# Fitting a nanobody to an AraC/XylS-type helix-turn-helix domain

The target is an HTH araC/xylS-type domain-containing protein from Bacteroidota, possibly just one domain of it: METRQLYLHPELSLAEVAEELQVPRHHLTQALNTEIGRNFYTYINELRVKIFMEKVVDPRNKDYTFLSIAYDCGFNSKSTFNSVFKRITGFTPSEYLKSVGRIE

The starting binder is a 126-residue nanobody: QVQLQESGGGLVQAGGSLRLSCAASGSTSSILSTGWYRQAPGKEREFVAGILFNGPTKYADSVKGRFTISRDNAKNTVYLQMNSLKPEDTAVYYCAVRLLGSGRPLGSDSGDSAYWGQGTQVTVSS

Computed backbone of the complex, before any changes:
């Protein structure tokens, strides 16, 4: 179950996923040739956004900046986070954060 | 896979109200967002309202204050309450969802993972 947090690695690669799951790389490549596998990096980024949306409204994270929360979710740049967040949710990060009361 | 069933459209006089429903079935636990869009004849489809899986909403400026989007998780249904309707609101209204892990073909309309309903007609007479 700890392998389900692979999305937290900023520079996740296919080789790292295969090593973490302790499977031969060609087995992982074969699994990724299913519906989910053809969209591996899209799926990982969707998970990162979903976890960010949950973390930023969690009262336990009230003292962390939203950008630090995004980095903890596995994004490695502000521009990537902004573009991926908008594409996946239809909201800019600012629109979302205002709607949940994290910023004014 | 997700199937969407829109309902609640119809003919209404200006100033009236309608409530649209978008019932989702199938793999509904993977829905990240649900939105309503509309398209009038000869115009491009435009965003109307959206709701995220955890509650936050967004509205187009043209409908803010008149339309309300809401979600009933027990029924997997998203509603659009449309009040103070104007002739300019006449359009086909479409429900769309964005899914976690959608299987969109690589290279097609990149960045858009929405599934669309077939639409419901709303006509507002003056």
């Amino acid at each position: 179950m700890e392998t389900r947090q692979l999305y937290l690695h900023p520079e996740l690669s296919l080789a790292e996923v295969a090593e973490e799951l302790q499977v031969p790389r060609h087995h992982l490549t074969q699994a990724l040739n299913t519906e989910i596998g053809r969209n591996f990096y899209t799926y990982i980024n969707e998970l990162r956004v979903k976890i960010f949306m949950e973390k930023v409204v969690d009262p336990r994270n009230k003292d962390y900046t939203f950008l630090s929360i995004a980095y903890d979710c596995g994004f490695n740049s502000k521009s990537t986070f902004n573009s991926v967040f908008k594409r996946i949710t239809g909201f800019t990060p600012s629109e979302y954060l205002k709607s949940v009361g994290r910023i004014e | 896979q997700v199937q969407l069933q829109e309902s609640g459209g119809g003919l209404v006089q200006a100033g009236g109200s309608l409530r649209l429903s978008c019932a989702a079935s199938g793999s509904t636990s993977s829905i990240l967002s649900t939105g309503w869009y509309r398209q009038a004849p000869g115009k491009e489809r435009e965003f109307v309202a959206g709701i995220l899986f955890n509650g936050p909403t967004k509205y187009a400026d043209s409908v803010k204050g008149r339309f309300t989007i809401s979600r009933d998780n027990a029924k997997n249904t998203v509603y659009l309450q449309m009040n103070s309707l104007k002739p300019e609101d006449t359009a086909v209204y479409y429900c769309a969802v964005r899914l976690l892990g959608s299987g969109r073909p690589l290279g097609s309309d990149s960045g858009d993972s929405a599934y669309w309903g077939q639409g419901t007609q709303v006509t507002v007479s003056s």

The site spans two helical stretches of the target, around E46 to E54 and K86 to V100, the second including a loop at G90 and F91. Target M53, F91 and Y96 offer a hydrophobic surface, bordered by the charged E46, K50 and E95. The nanobody starts with CDR2 across this surface and CDR3 beside target E46. Residues are numbered sequentially along each chain, without an antibody numbering scheme.

Every structure and outcome here is a prediction, and none has been tested in the lab. Each round mutates the best design so far and is compared with it.

## CDR1 and CDR2 on the central face

Round 1 introduces S33→M and K58→Y, and predicted affinity decreases sharply. The variant has no reliable docked position, so the starting design stays. Binder S33 only grazes target T89, but K58 forms a salt bridge with target E95, hydrogen bonds to the G90 backbone and lies against F91. Tyrosine cannot supply that positive charge, which makes it the likelier cause.

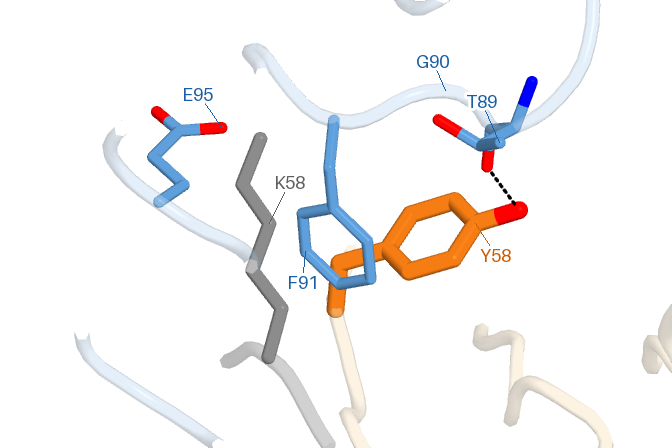
K58→Y near target T89, G90, F91 and E95, with the old side chain in gray, the new one in orange and target residues in blue. Only one of the repeated predictions is pictured each time, with dashes for its possible hydrogen bonds; a bond that most other predictions lack is treated as absent in the text.

In round 2, F53→Y and G111→R together increase predicted affinity, and both are carried forward. Binder Y53 rests on target K50 and M53 as the phenylalanine did, though packing against E54 drops away, as does binder P56's contact with target V100. Neither residue at binder 111 engages the target consistently. A hydroxyl plausibly suits the charged surroundings of the ring, but the contacts do not explain the gain.

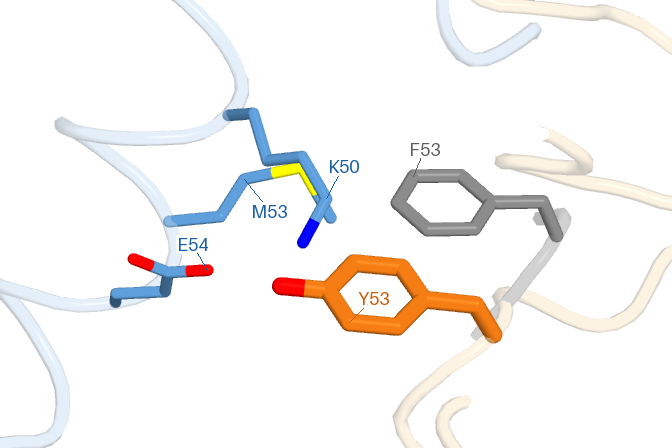
F53→Y beside target K50, M53 and E54.

Round 3 tries L32→Y with L106→I, a pair computed to be strongly unfavorable. No convincing complex emerges, and both are dropped. In the best design so far, binder L32 sits against target I88, while L106 just brushes N39. Tyrosine may put a polar group on a greasy surface, or isoleucine's branch near the backbone may disturb CDR3.

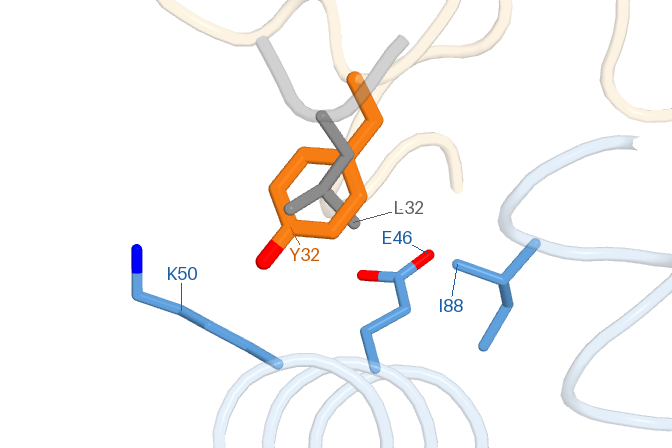
L32→Y with target E46, K50 and I88.

## The rim of the site and the CDR3 loop

With T57→N and S102→G in round 4, predicted affinity decreases, and neither is kept. Binder 57 skims target F91 and S99 before and after, and the new glycine makes only a faint contact with target E46. Elsewhere, binder R98 loses its packing on target T89. Glycine might loosen CDR3, but these small changes offer no clear explanation.

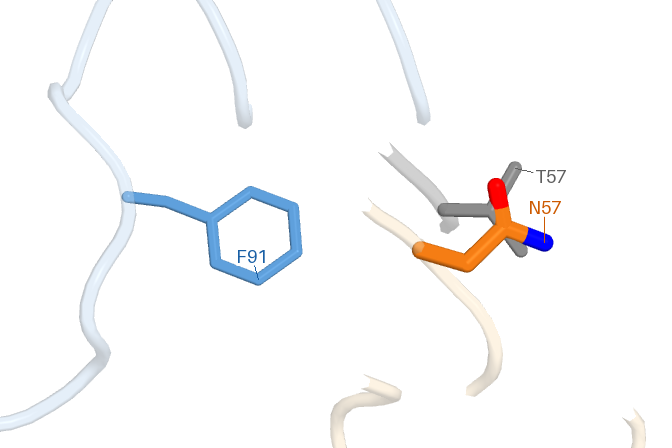
T57→N next to target F91.

Round 5 brings G103→A and D109→G, which leave predicted affinity essentially unchanged. Neither binder position has a lasting target contact in either form, which may explain the tolerance. Packing of binder L52 on target M53 and binder R98 on target T89 disappears without an evident net cost. The round 2 design remains the best so far.

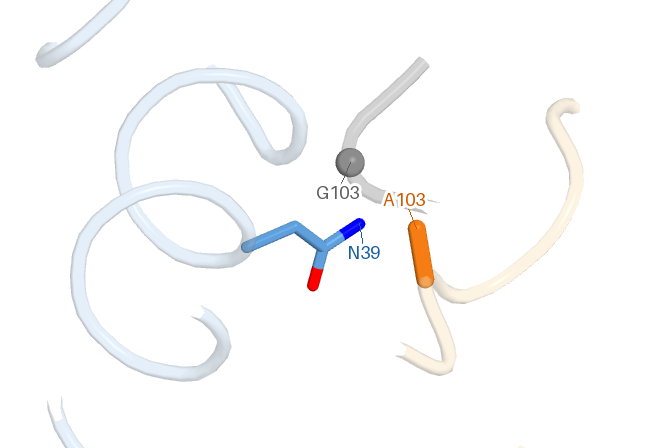
G103→A near target N39, with the earlier binder superimposed on the new pose.

L52→T and D109→E, in round 6, are computed to be unfavorable and are set aside. Binder L52 lies among target M53, T89, F91 and Y96, and the shorter, more polar threonine no longer reaches T89. Binder 109 stays clear of the target. Binder P56 regains target V100 and T57 adds a backbone hydrogen bond to target S99, yet these do not compensate. Poorer filling of the hydrophobic patch is the likely reason.

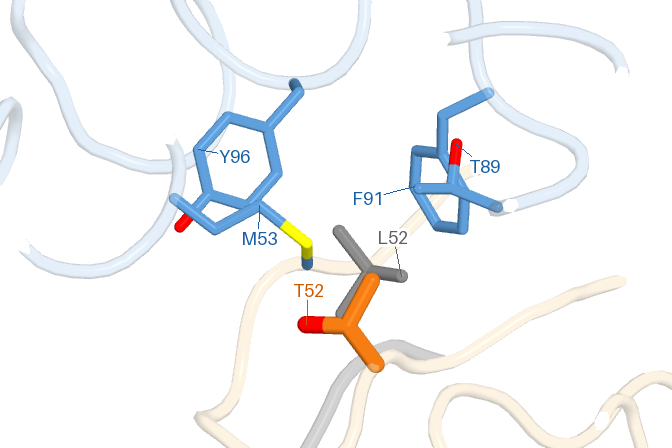
L52→T among target M53, T89, F91 and Y96.

## The hydrophobic patch and its charged borders

Round 7 combines L32→F and S33→L, and predicted affinity increases, making this the best design so far. Where binder L32 touched target I88, F32 spreads across M53, I88 and T89. Binder L33 gives up the hydrogen bond that serine makes to the target's T89 backbone in the preceding design. Binder P56 also gains target F91, while R98 loses T89.

The broad nonpolar ring probably covers this surface better than leucine, although its effect is not isolated. Round 3's tyrosine offers a similar ring, so its hydroxyl or its partner mutation may account for the difference.

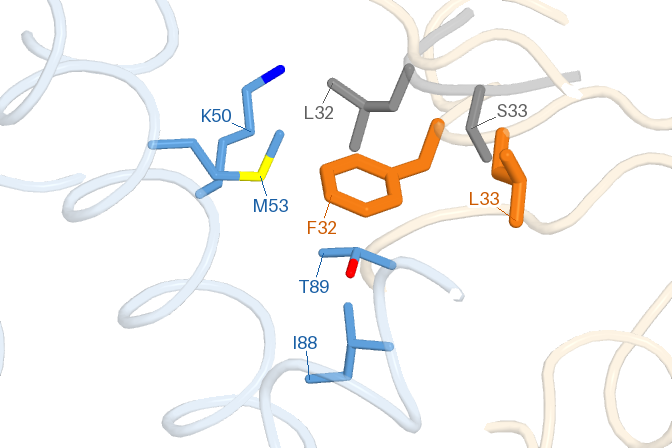
L32→F and S33→L against target K50, M53, I88 and T89.

For round 8 the mutations are T57→M and K58→G. Predicted affinity decreases steeply, no dependable pose is found, and both are discarded. Binder T57 has little contact to lose, whereas glycine removes everything K58's side chain offers target G90, F91 and E95. The lysine does sit near the like charge of target K86, but its favorable interactions appear to outweigh that.

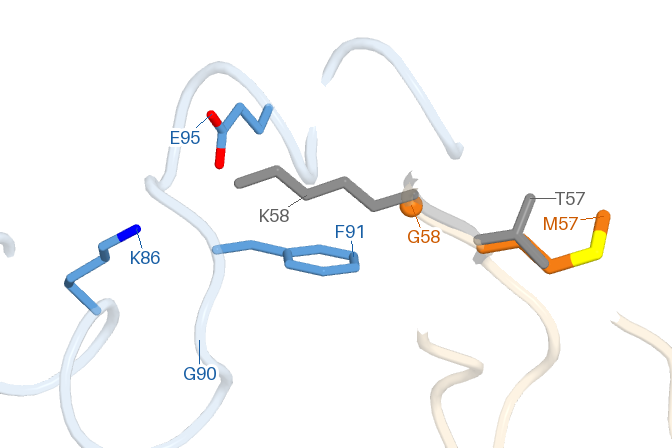
K58→G and T57→M near target K86, G90, F91 and E95.

Round 9, Y53→M with G103→E, is computed to be highly unfavorable. The binder finds no well-defined position, and the round 7 design stands. There, binder Y53 lies on target K50 and M53 and hydrogen bonds to E54, and a flexible methionine has neither the flat ring nor the hydroxyl for that job. Glutamate also adds bulk and charge where binder G103 grazes target R38, so either mutation could be responsible.

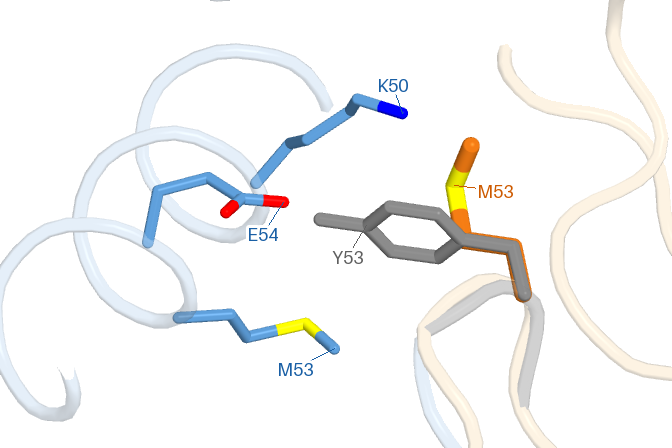
Y53→M by target K50, M53 and E54, with the variant overlaid on the earlier design's pose.

## Around target Y96 and E46

In round 10, P56→K and G101→I decrease predicted affinity by a wide margin and are not retained. Binder P56 rests on target F91, Y96 and S99, while lysine leaves the aromatic residues for S99 and V100. Binder I101 keeps the backbone hydrogen bond to target E46 and adds packing on N39 and Y43.

The whole binder shifts. Its S102 meets target Y43 and S108 hydrogen bonds through its backbone to target N39, while L100 leaves target K50. The new contacts seem to come at the price of a poorer overall fit.

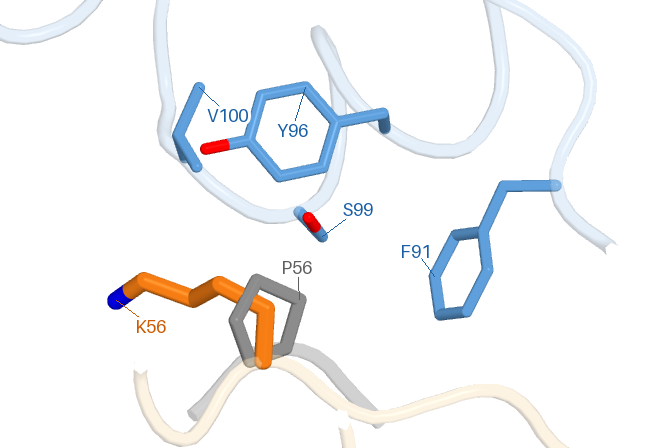
P56→K beside target F91, Y96, S99 and V100.

Round 11 pairs P56→A with A114→L. The combination is computed to be favorable and becomes the best design so far. Binder A56 touches only target Y96, but neighboring T57 gains a backbone hydrogen bond to target S99, and binder S110 now meets target R87. Binder 114 has no persistent target contact either way. Removing proline's ring may let CDR2 settle, though an indirect effect of L114 remains possible.

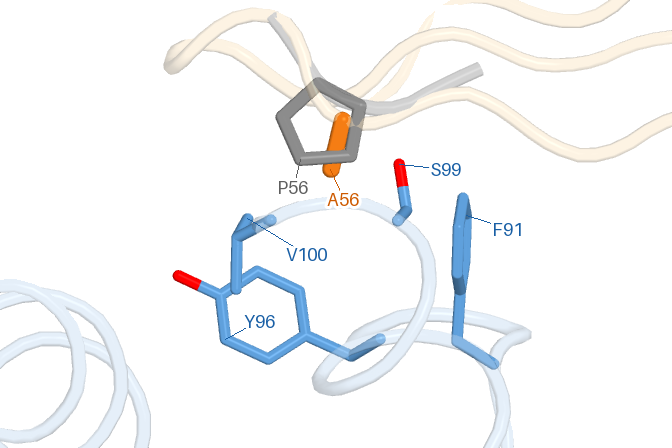
P56→A with target F91, Y96, S99 and V100.

Predicted affinity decreases greatly with round 12's A56→T and L106→D, so neither stays. Binder T56 adds target F91 to its Y96 contact, but CDR2 loses L52's packing on target M53, T57's bond to S99 and K58's packing on E95. Binder L106, by now nestled against target T42, R87 and I88, becomes an aspartate that merely brushes I36. A short, charged side chain is a poor substitute for that nonpolar packing, and threonine may also crowd CDR2.

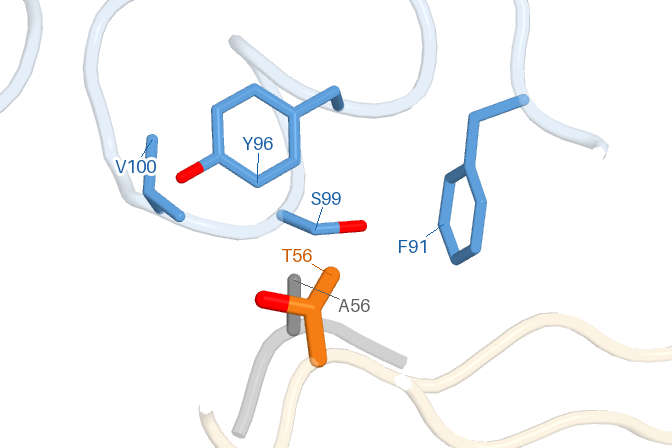
A56→T facing target F91, Y96, S99 and V100.

Round 13 makes K58→N and G101→Y, and predicted affinity decreases. Binder N58 still lies on target F91 and E95, but trades the salt bridge for a hydrogen bond and loses the G90 backbone. Binder Y101 keeps its backbone bond to target E46, packs against N39, T42 and Y43, and hydrogen bonds to N39. The pose moves, taking binder L52 off target M53 and L106 off R87 and I88. As in round 10, bulk at 101 accompanies a displaced binder, and the pair is dropped.

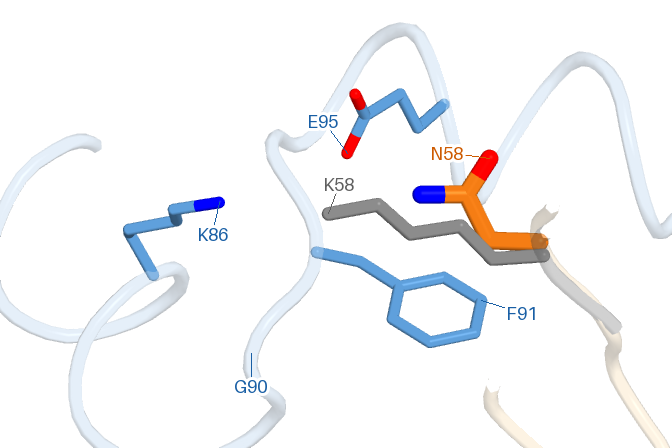
K58→N near target K86, G90, F91 and E95.

Y53→F and A56→L, tried in round 14, are computed to be very unfavorable. They yield no trustworthy complex and are discarded. Binder Y53 covers target K50 and M53, which phenylalanine also managed in the starting design. Suspicion therefore falls more on leucine, which may be too large for the spot binder A56 occupies against target Y96.

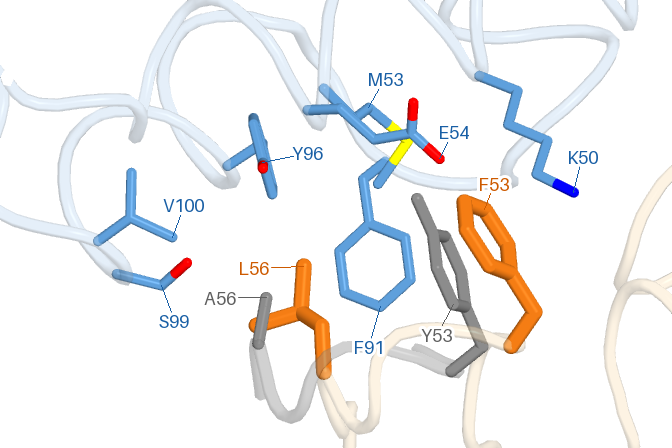
A56→L and Y53→F with target K50, M53, E54, F91, Y96, S99 and V100.

## CDR3 between target E46 and I88

Round 15 tests T57→F and L100→R, and predicted affinity decreases markedly. Binder F57 preserves the backbone hydrogen bond to target S99. Binder L100 packs against target E46, but its arginine replacement ends up near the positive K50. The pose shifts, binder F32 and L52 both leave target M53, and R98 loses its bond to the target's I88 backbone. Charge repulsion is a plausible contributor, and the round 11 design is retained.

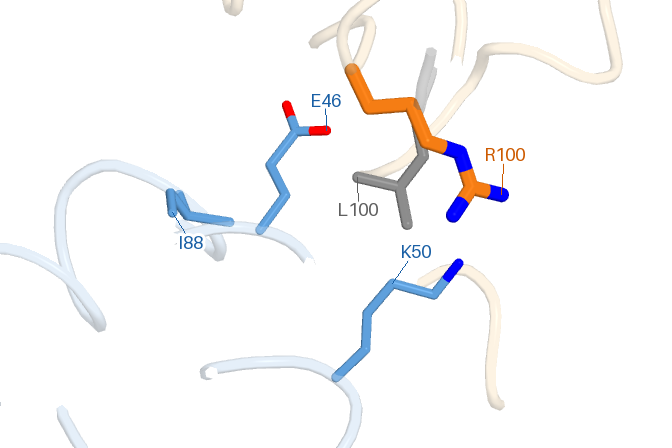
L100→R near target E46, K50 and I88.

In round 16, R98→M and L106→I bring a large decrease in predicted affinity, with no credible pose, and are dropped. Binder R98 both packs on target I88 and hydrogen bonds to its backbone, a bond methionine cannot donate. Isoleucine changes the shape that binder 106 presents to target T42, R87 and I88. It also appeared in round 3, with a similar result, so arginine's loss cannot take all the blame with any certainty.

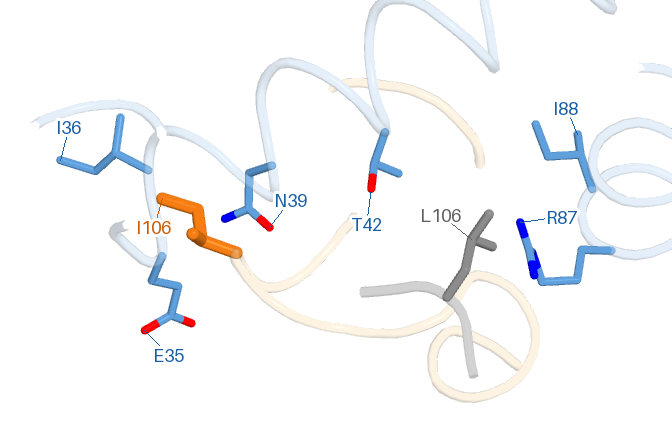
L106→I near target N39, T42, R87 and I88, with the variant placed on the earlier design's pose.

Round 17 applies R98→Y and L100→N, computed to be strongly unfavorable and again without a settled binding position. Tyrosine is unlikely to reproduce binder R98's flexible reach to the target's I88 backbone, and asparagine offers less nonpolar surface than binder L100 does against target E46. Neither is kept.

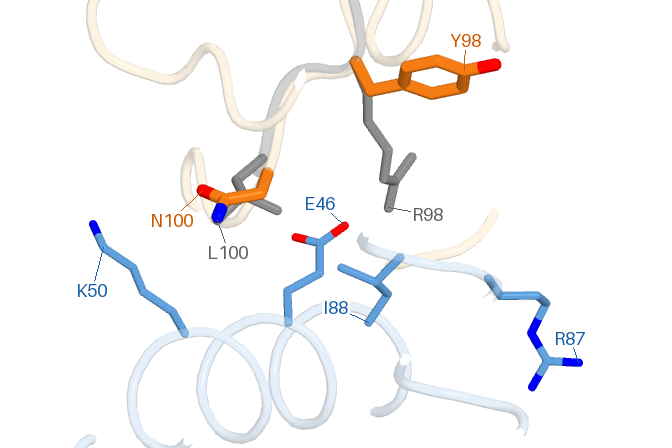
R98→Y and L100→N with target E46, K50, R87 and I88, the variant superimposed on the earlier design's pose.

## What this target wants

The overall best is the round 11 design, carrying L32→F, S33→L, F53→Y, P56→A, G111→R and A114→L: QVQLQESGGGLVQAGGSLRLSCAASGSTSSIFLTGWYRQAPGKEREFVAGILYNGATKYADSVKGRFTISRDNAKNTVYLQMNSLKPEDTAVYYCAVRLLGSGRPLGSDSRDSLYWGQGTQVTVSS

Its predicted affinity is far higher than the starting design's, though the modelled interface is only moderately certain.

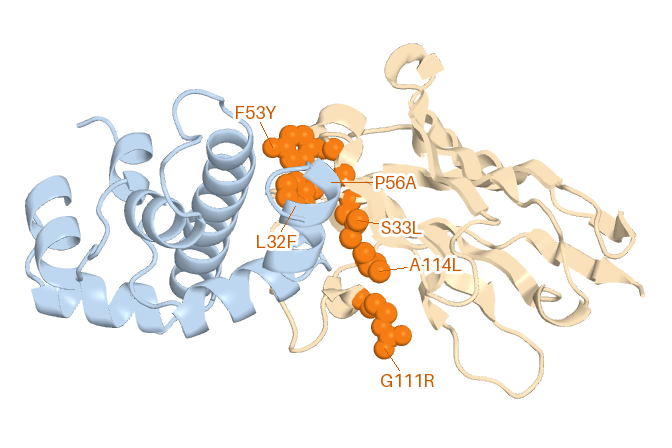
The final complex, with the target in pale blue, the binder in pale orange and side chains that differ from the start as orange spheres.

Because mutations came in pairs, individual preferences are inferences. The predictions favor nonpolar coverage of target M53, I88, T89, F91 and Y96 by binder F32 and L52, with the aromatic Y53 lying on target K50 and M53. Around that core they favor specific polar partners: binder N54 for target Y96, the T57 backbone for S99, a long, positive K58 for E95 and the G90 backbone, and R98 for the I88 backbone.

They also favor a small side chain at binder 56, glycine at 101 with its backbone bonded to target E46, and leucines at 100 and 106. The changes to avoid are bulk at binder 56 or 101, loss of the basic residues at 58 or 98, positive charge at 100 beside target K50, and polar replacements for the leucines at 52, 100 and 106. Extra local contacts do not raise predicted affinity in the rounds where the binder shifts away from its established position.